# Fitting a helical minibinder to acylphosphatase

The surface this binder covers on acylphosphatase from Aeromonas salmonicida is built around a tyrosine and a phenylalanine, side by side on a helix. A glycine-rich loop leads into that helix, and an arginine-bearing loop and the C-terminal tail complete the site.

Target sequence: MGEQSFVVHVWGQVQGVGFRYFTRERALQLGLRGYAYNLADGSVEILICGPEQGVQMMLGWLEHGPRTAEVTRMEYEEAPPPQKGGFHTN

Starting minibinder, 79 residues: MPQPMTPEDRRLLVEIMRAYKRAQARAREALRHGSRRERRRALRRARNLRDDVANLMKMFGVSPRELLRMLREDEAERQ

In silico complex, binder last:
């Protein structure tokens, strides 16, 4: 399948700073599907699925996010691909 | 204490505000012609962008009047 799927968690100043918006825009540019959700603890959970090159580029971008964000911690692991197409936010 | 805005910070705030205006327009269209699911999605997206704009304005100490000025200046530069 040449596709990769990861769930990513980011902590820091990552909510209310456009993180989900820029994550979605970047993911769509890279041909990825998935989601970016604000969690109750202040973190963001991101699912990215698609071509390996796009997923790897996205993982590198998420370490920092947009300039308005401050990512202090990032963790990721392989995850089942999303059931829906597109890239969603809550 | 509000943070000083860099030119990049200003550009990102304007971009998010423009995305918010587009999401508002899409929400209005969905209210007229969309399914229930389409309307809910459009309204949620607009609300999320509004909240991001509001939080960033607070972070940088930007008033609504100042943001509108930034948008007008950006629009003029596009022409």
């Amino acid at each position: 399948m040449g596709e990769q799927s990861f769930v990513v968690h980011v902590w820091g100043q990552v909510q209310g700073v456009g993180f989900r918006y820029f994550t979605r825009e970047r993911a769509l540019q890279l041909g990825l599907r998935g989601y970016a959700y604000n969690l109750a603890d202040g973190s963001v959970e991101i699912l990215i699925c698609g071509p390996e090159q796009g997923v790897q580029m996205m993982l590198g971008w998420l370490e920092h996010g947009p300039r308005t964000a401050e990512v202090t911690r990032m963790e990721y692991e392989e995850a089942p691909p999303p059931q829906k197409g597109g890239f969603h936010t809550n | 204490m509000p943070q000083p805005m860099t030119p990049e910070d200003r550009r990102l705030l304007v971009e998010i505000m423009r995305a918010y205006k587009r999401a508002q327009a899409r929400a209005r269209e969905a209210l007229r012609h969309g399914s229930r699911r389409e309307r809910r999605r459009a309204l949620r997206r607009a609300r999320n962008l509004r909240d991001d704009v509001a939080n960033l304005m607070k972070m940088f100490g930007v008033s609504p009047r100042e943001l509108l000025r930034m948008l007008r200046e950006d629009e003029a530069e596009r022409q």

At the start, the binder's first helix lies across target Y21 and F22, and binder D9 forms a salt bridge with target R67. The second helix covers the target's G16, V17 and G18 and reaches its tail at N90.

Every verdict on binding here comes from a calculation on a predicted structure, with neither structures nor outcomes measured. Each candidate carries script-chosen mutations in the binder and is compared with its parent, the best design up to that point.

## Around the aromatic pair

What happens with I16F/R22Y/L56F, which puts aromatic rings on the first two helices? Predicted affinity falls sharply. In the parent, binder I16 rests on target F22, binder R22 grazes target Y21, and binder L56 sits against target V17 and T68. The candidate cannot be placed reliably on the target. Crowding at positions 16 and 56 is a plausible cause, though no single mutation can be blamed.

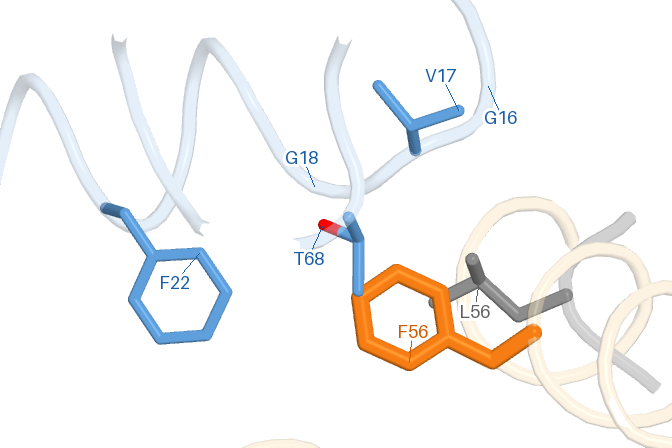
Binder mutation L56F near target V17, F22 and T68, with the old side chain gray, the new one orange and target residues blue. Each close-up shows one of several predicted models, with close polar atoms joined by dashes; the text counts only contacts that most of the models share.

How does Q3E/L12E/E15H fare, in the N-terminal loop and first helix? It is predicted to be strongly deleterious, and its placement is also uncertain. Binder Q3 has no lasting contact to lose, but L12 lies against target F22, R67 and T68, and binder E15 against target Y21 and F22. Burying a charge at position 12 could be costly, although E15H may contribute too.

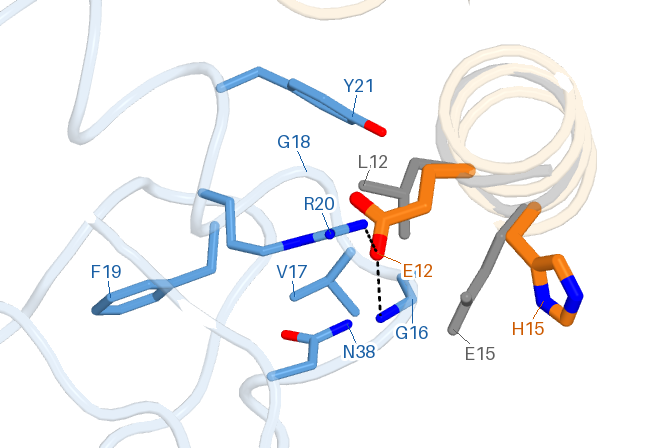
L12E and E15H, with the old binder laid onto the new pose and target residues including V17, F19, R20 and Y21.

Does R22L alone, further along the first helix, make a difference? Predicted affinity is about the same, so the starting design remains the parent. The arginine only brushes target Y21, and the leucine finds no steady partner. Binder L12 picks up a contact with target P66, to no evident benefit.

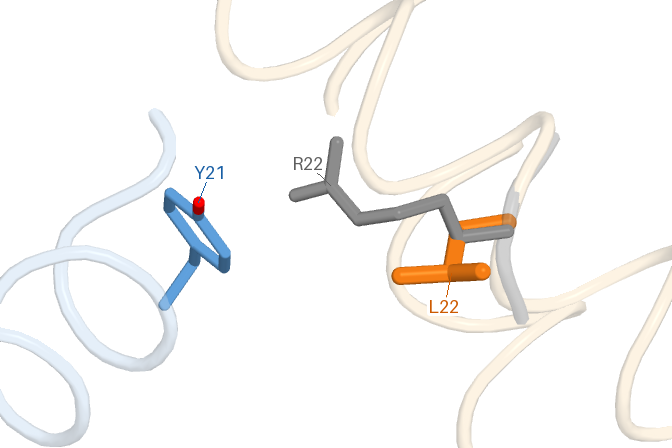
R22L on the binder, shown with target Y21.

What about R18K/K21M in the first helix, together with M59R in the second? The combination is predicted to be neutral and is set aside. Binder positions 18 and 21 make no regular contact before or after. Where binder M59 skims target Q13 and V17, the arginine hydrogen-bonds to target Q13 and the backbone of T68. Other contacts appear, including a salt bridge from binder R45 to target E25, so the contacts alone do not explain the flat result.

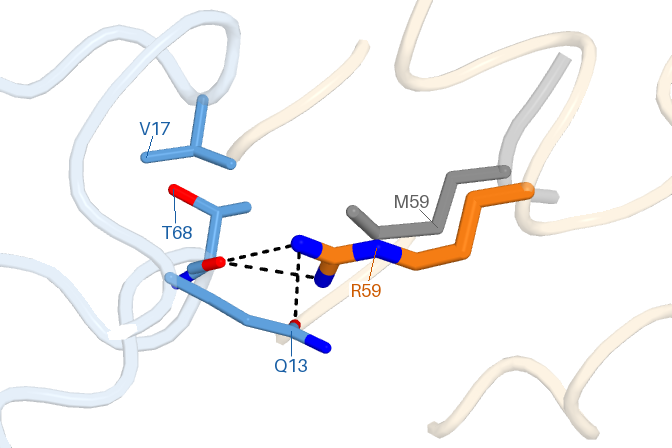
M59R beside target Q13, V17 and T68.

And M1S/L12A/I16L, at the N-terminus and in the first helix? Predicted affinity rises substantially, and this candidate becomes the parent. Position 1 stays out of the interface. The alanine at 12 keeps target F22 but gives up R67 and T68, while the leucine at 16 reaches target G18 and Y21 as well as F22. Binder N48 and N55 lose their packing against target R20 and G16, respectively.

Leucine branches further from the backbone than isoleucine, which may let it settle between the rings and the loop, perhaps helped by a smaller neighbor at 12. The mutations arrive together, so their shares of the gain are unknown.

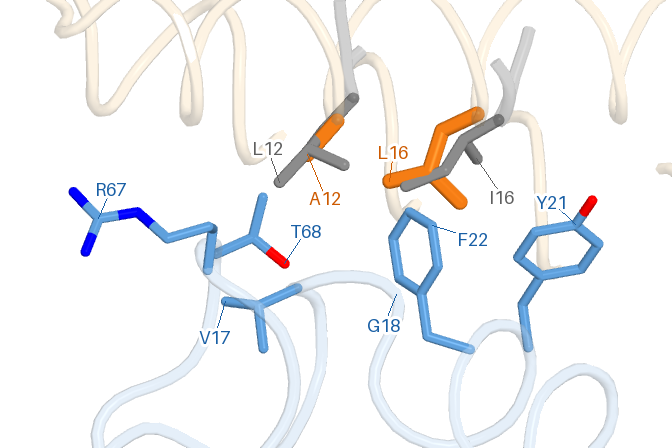
I16L and L12A facing target G18, Y21, F22 and R67.

## The periphery and the target's tail

Does E77A, in the binder's third helix, matter? Predicted affinity hardly moves, and the mutation is not kept. Neither side chain engages the target. A little extra packing appears elsewhere, such as binder D9 against target R67, without shifting the outcome.

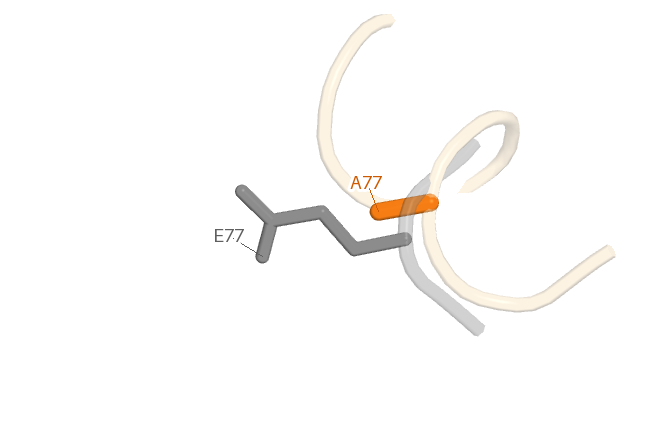
E77A on the binder, with no target residue near enough to draw.

What does the charge reversal R45D do in the second helix? It is expected to help, and it joins the parent. Binder R45 sits near target R24, positive against positive, whereas the aspartate makes only glancing contact with target T89. The gain belongs to this mutation alone, and relief of repulsion is the likely reason. It comes even though like charges now approach elsewhere: binder E15 near target E25, and binder R37 near target K84.

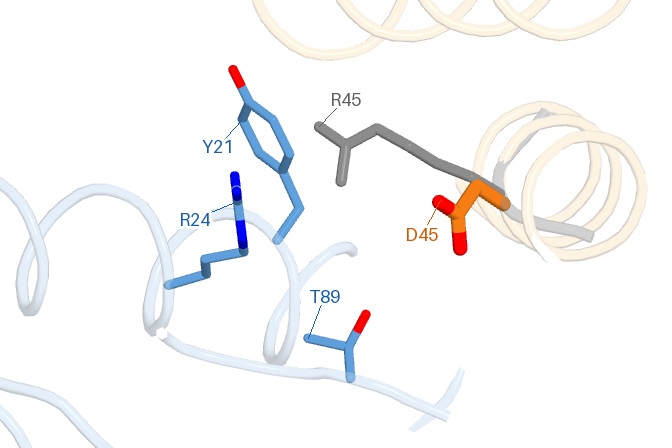
R45D with target Y21, R24 and T89.

## Across both binding helices

How does E15H/N48D/K58H compare with this parent? Predicted affinity is much lower. Binder E15 hydrogen-bonds to target Y21 and lies against both rings. The histidine keeps target F22 but trades Y21 for a hydrogen bond to target E25. Binder position 48 swaps a hydrogen bond to the backbone of target N90 for a salt bridge with target R20, and position 58 stays uninvolved.

Binder A12 also loses target F22, and binder R44 loses its bond to the target's N90 backbone. The new polar pairings look attractive, but they apparently cannot replace the hold on the rings and tail.

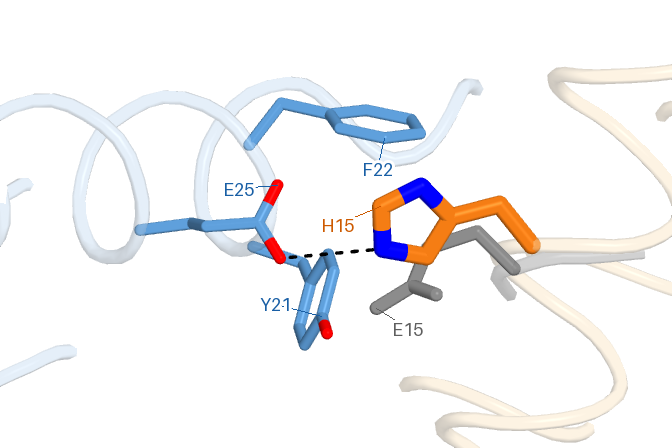
E15H among target Y21, F22 and E25.

What comes of A12H/A19Y/R41H, which enlarges two first-helix alanines and alters the second helix? It is expected to hurt considerably. Binder H12 now touches target P66 and R67 as well as F22, and binder Y19 extends beyond target Y21 to F22 and E25. Position 41 loses a faint contact with target H88. Meanwhile, binder E15 lets go of target Y21, and binder T6 loses its hydrogen bond to target R67. The larger side chains may be making their contacts by displacing more useful ones.

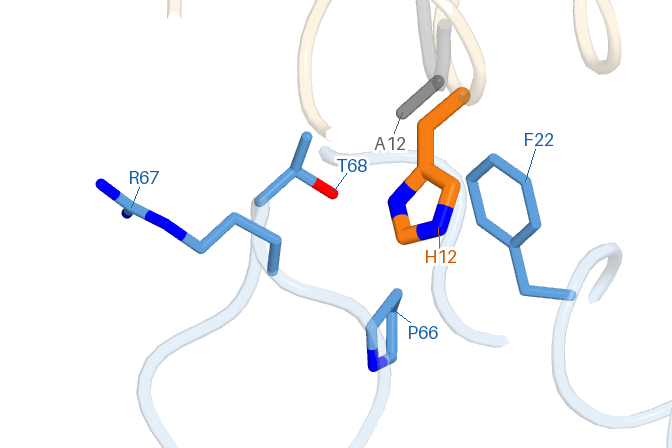
A12H next to target F22, P66, R67 and T68.

Where does D9Q/N48Y/L56V, spread over the same helices, lead? Predicted affinity decreases. Binder Q9 still leans on target R67, but a neutral amide cannot keep the salt bridge, and the hydrogen bond from binder T6 goes too. Binder Y48 leaves the target's N90 backbone to lie against R20 and T89, hydrogen-bonding to the latter. Binder V56 keeps the leucine's partners, target V17 and T68. A looser hold on target R67 could explain the drop, as could binder R41 moving near the like-charged target R24.

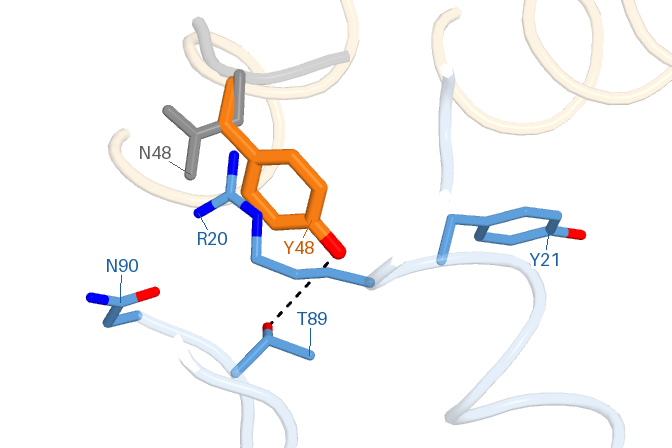
N48Y with target R20, Y21, T89 and N90.

## Along the glycine-rich loop

What is the effect of D52H by itself, in the second helix? Predicted affinity falls steeply, and no dependable binding arrangement emerges. Binder D52 nestles against target G16 and G18 and hydrogen-bonds to the G18 backbone. Glycines leave the backbone accessible, and a compact carboxylate is a good partner for backbone NH groups. Histidine probably matches neither the space nor the chemistry.

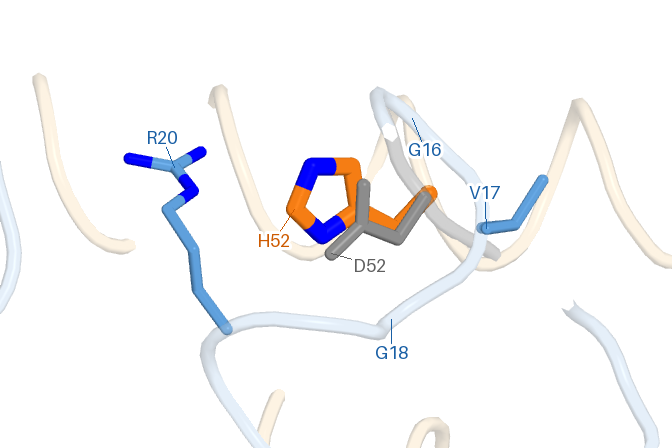
D52H at target G16, V17, G18 and R20.

How about A19G/M59R/L68A, with one mutation in each helix? Predicted affinity increases slightly, and all three are carried forward. Binder R59 hydrogen-bonds to the backbone of target T68, replacing methionine's marginal contacts with target Q13 and V17. Binder G19 retains only a trace of the alanine's contact with target Y21, and binder position 68 remains outside the interface.

Elsewhere, binder D52 adds target V17, binder A12 shifts from target F22 to R67, and binder E15 stops packing against target Y21. The arginine's bond may help, but M59R also appears in an earlier neutral candidate, so it cannot take the credit.

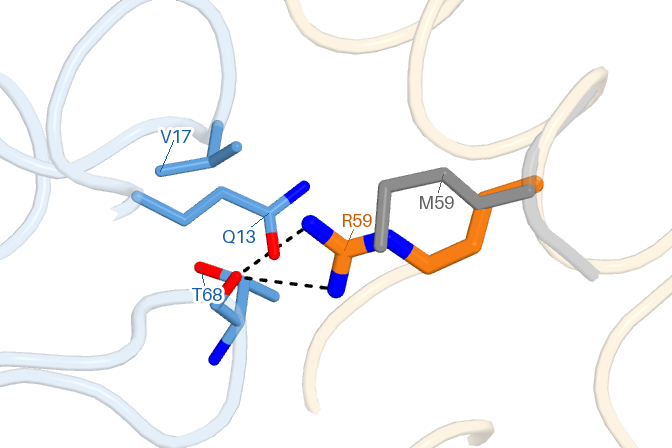
M59R and the nearby target residues Q13, V17 and T68.

What does N55H do, one helical turn beyond position 52? It is predicted to be highly deleterious. Both side chains hydrogen-bond to the backbone of target G16, though binder A12 loses target R67 and binder D52 loses target V17. The bulkier ring may disturb the fit along the loop, but these modest changes do not fully explain so large a drop.

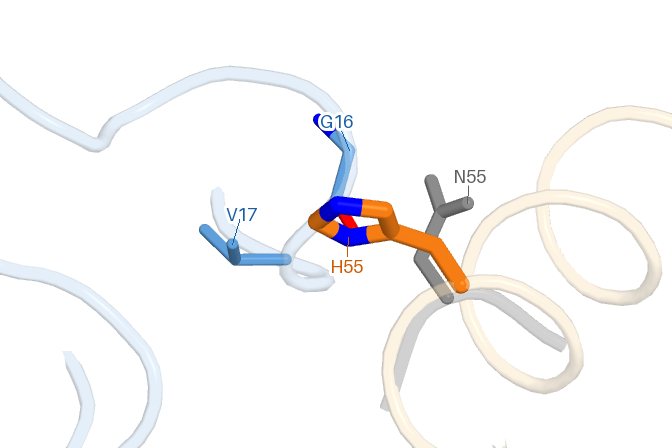
N55H beside target G16 and V17.

Does A54L/F60Y/S63T, in the second helix and the loop after it, change anything? Predicted affinity holds level, and the parent stays. None of these binder positions is in steady contact with the target in either version, and the only addition is binder D9 packing against target R67.

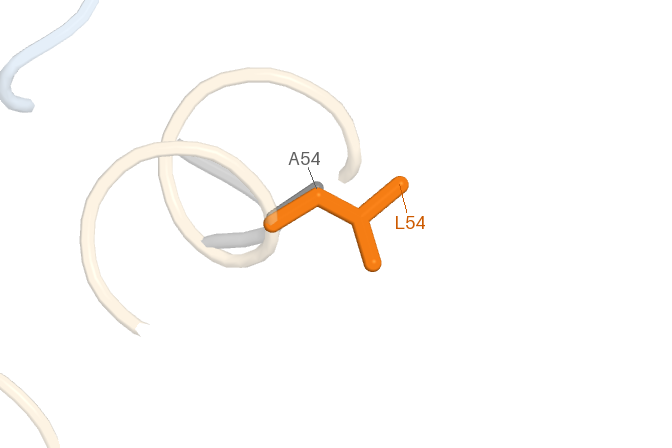
A54L on the binder, with no target residue within drawing range.

## The interface as a whole

The best design is the starting binder with M1S/L12A/I16L/A19G/R45D/M59R/L68A. Its predicted affinity is far higher than at the start, and its interface is modelled with confidence.

Its sequence: SPQPMTPEDRRALVELMRGYKRAQARAREALRHGSRRERRRALRDARNLRDDVANLMKRFGVSPRELARMLREDEAERQ

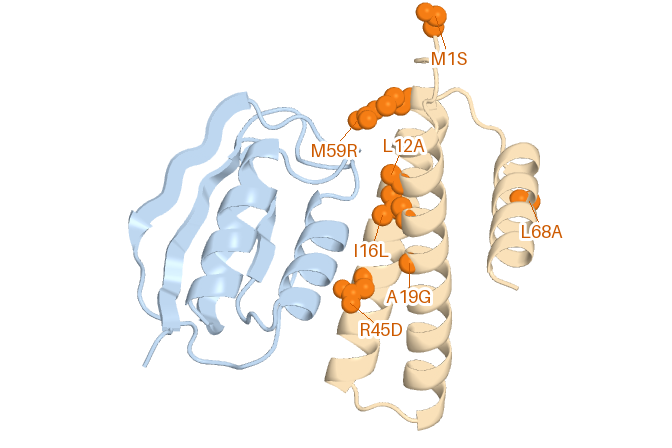
The whole final complex, with the target pale blue, the binder pale orange and side chains that differ from the start as orange spheres.

Over target Y21 and F22, the predictions favor medium-sized aliphatic side chains: binder L16 across both rings and L49 on the tyrosine, with small residues at binder positions 12 and 19. Binder E15 adds a hydrogen bond to the tyrosine, and binder L56 covers target V17 and T68. Every candidate that introduces a ring at 12, 15, 16, 19 or 56 has much lower predicted affinity, although each carries other mutations too.

At the glycine-rich loop, the predictions favor compact polar side chains that bond to the target's backbone, namely binder D52 and N55. Histidine at either position is enough to cause a large predicted loss.

Around the edges, the favored design holds target R67 with binder T6, E8 and D9, and reaches the backbones of target T68 and T89 with binder R59 and R44, respectively. It also keeps binder N48. At binder position 45, the predictions prefer aspartate to an arginine that faces target R24. They give little reason to add bulk just to make more contacts, especially at the expense of those already holding the rings and the loop.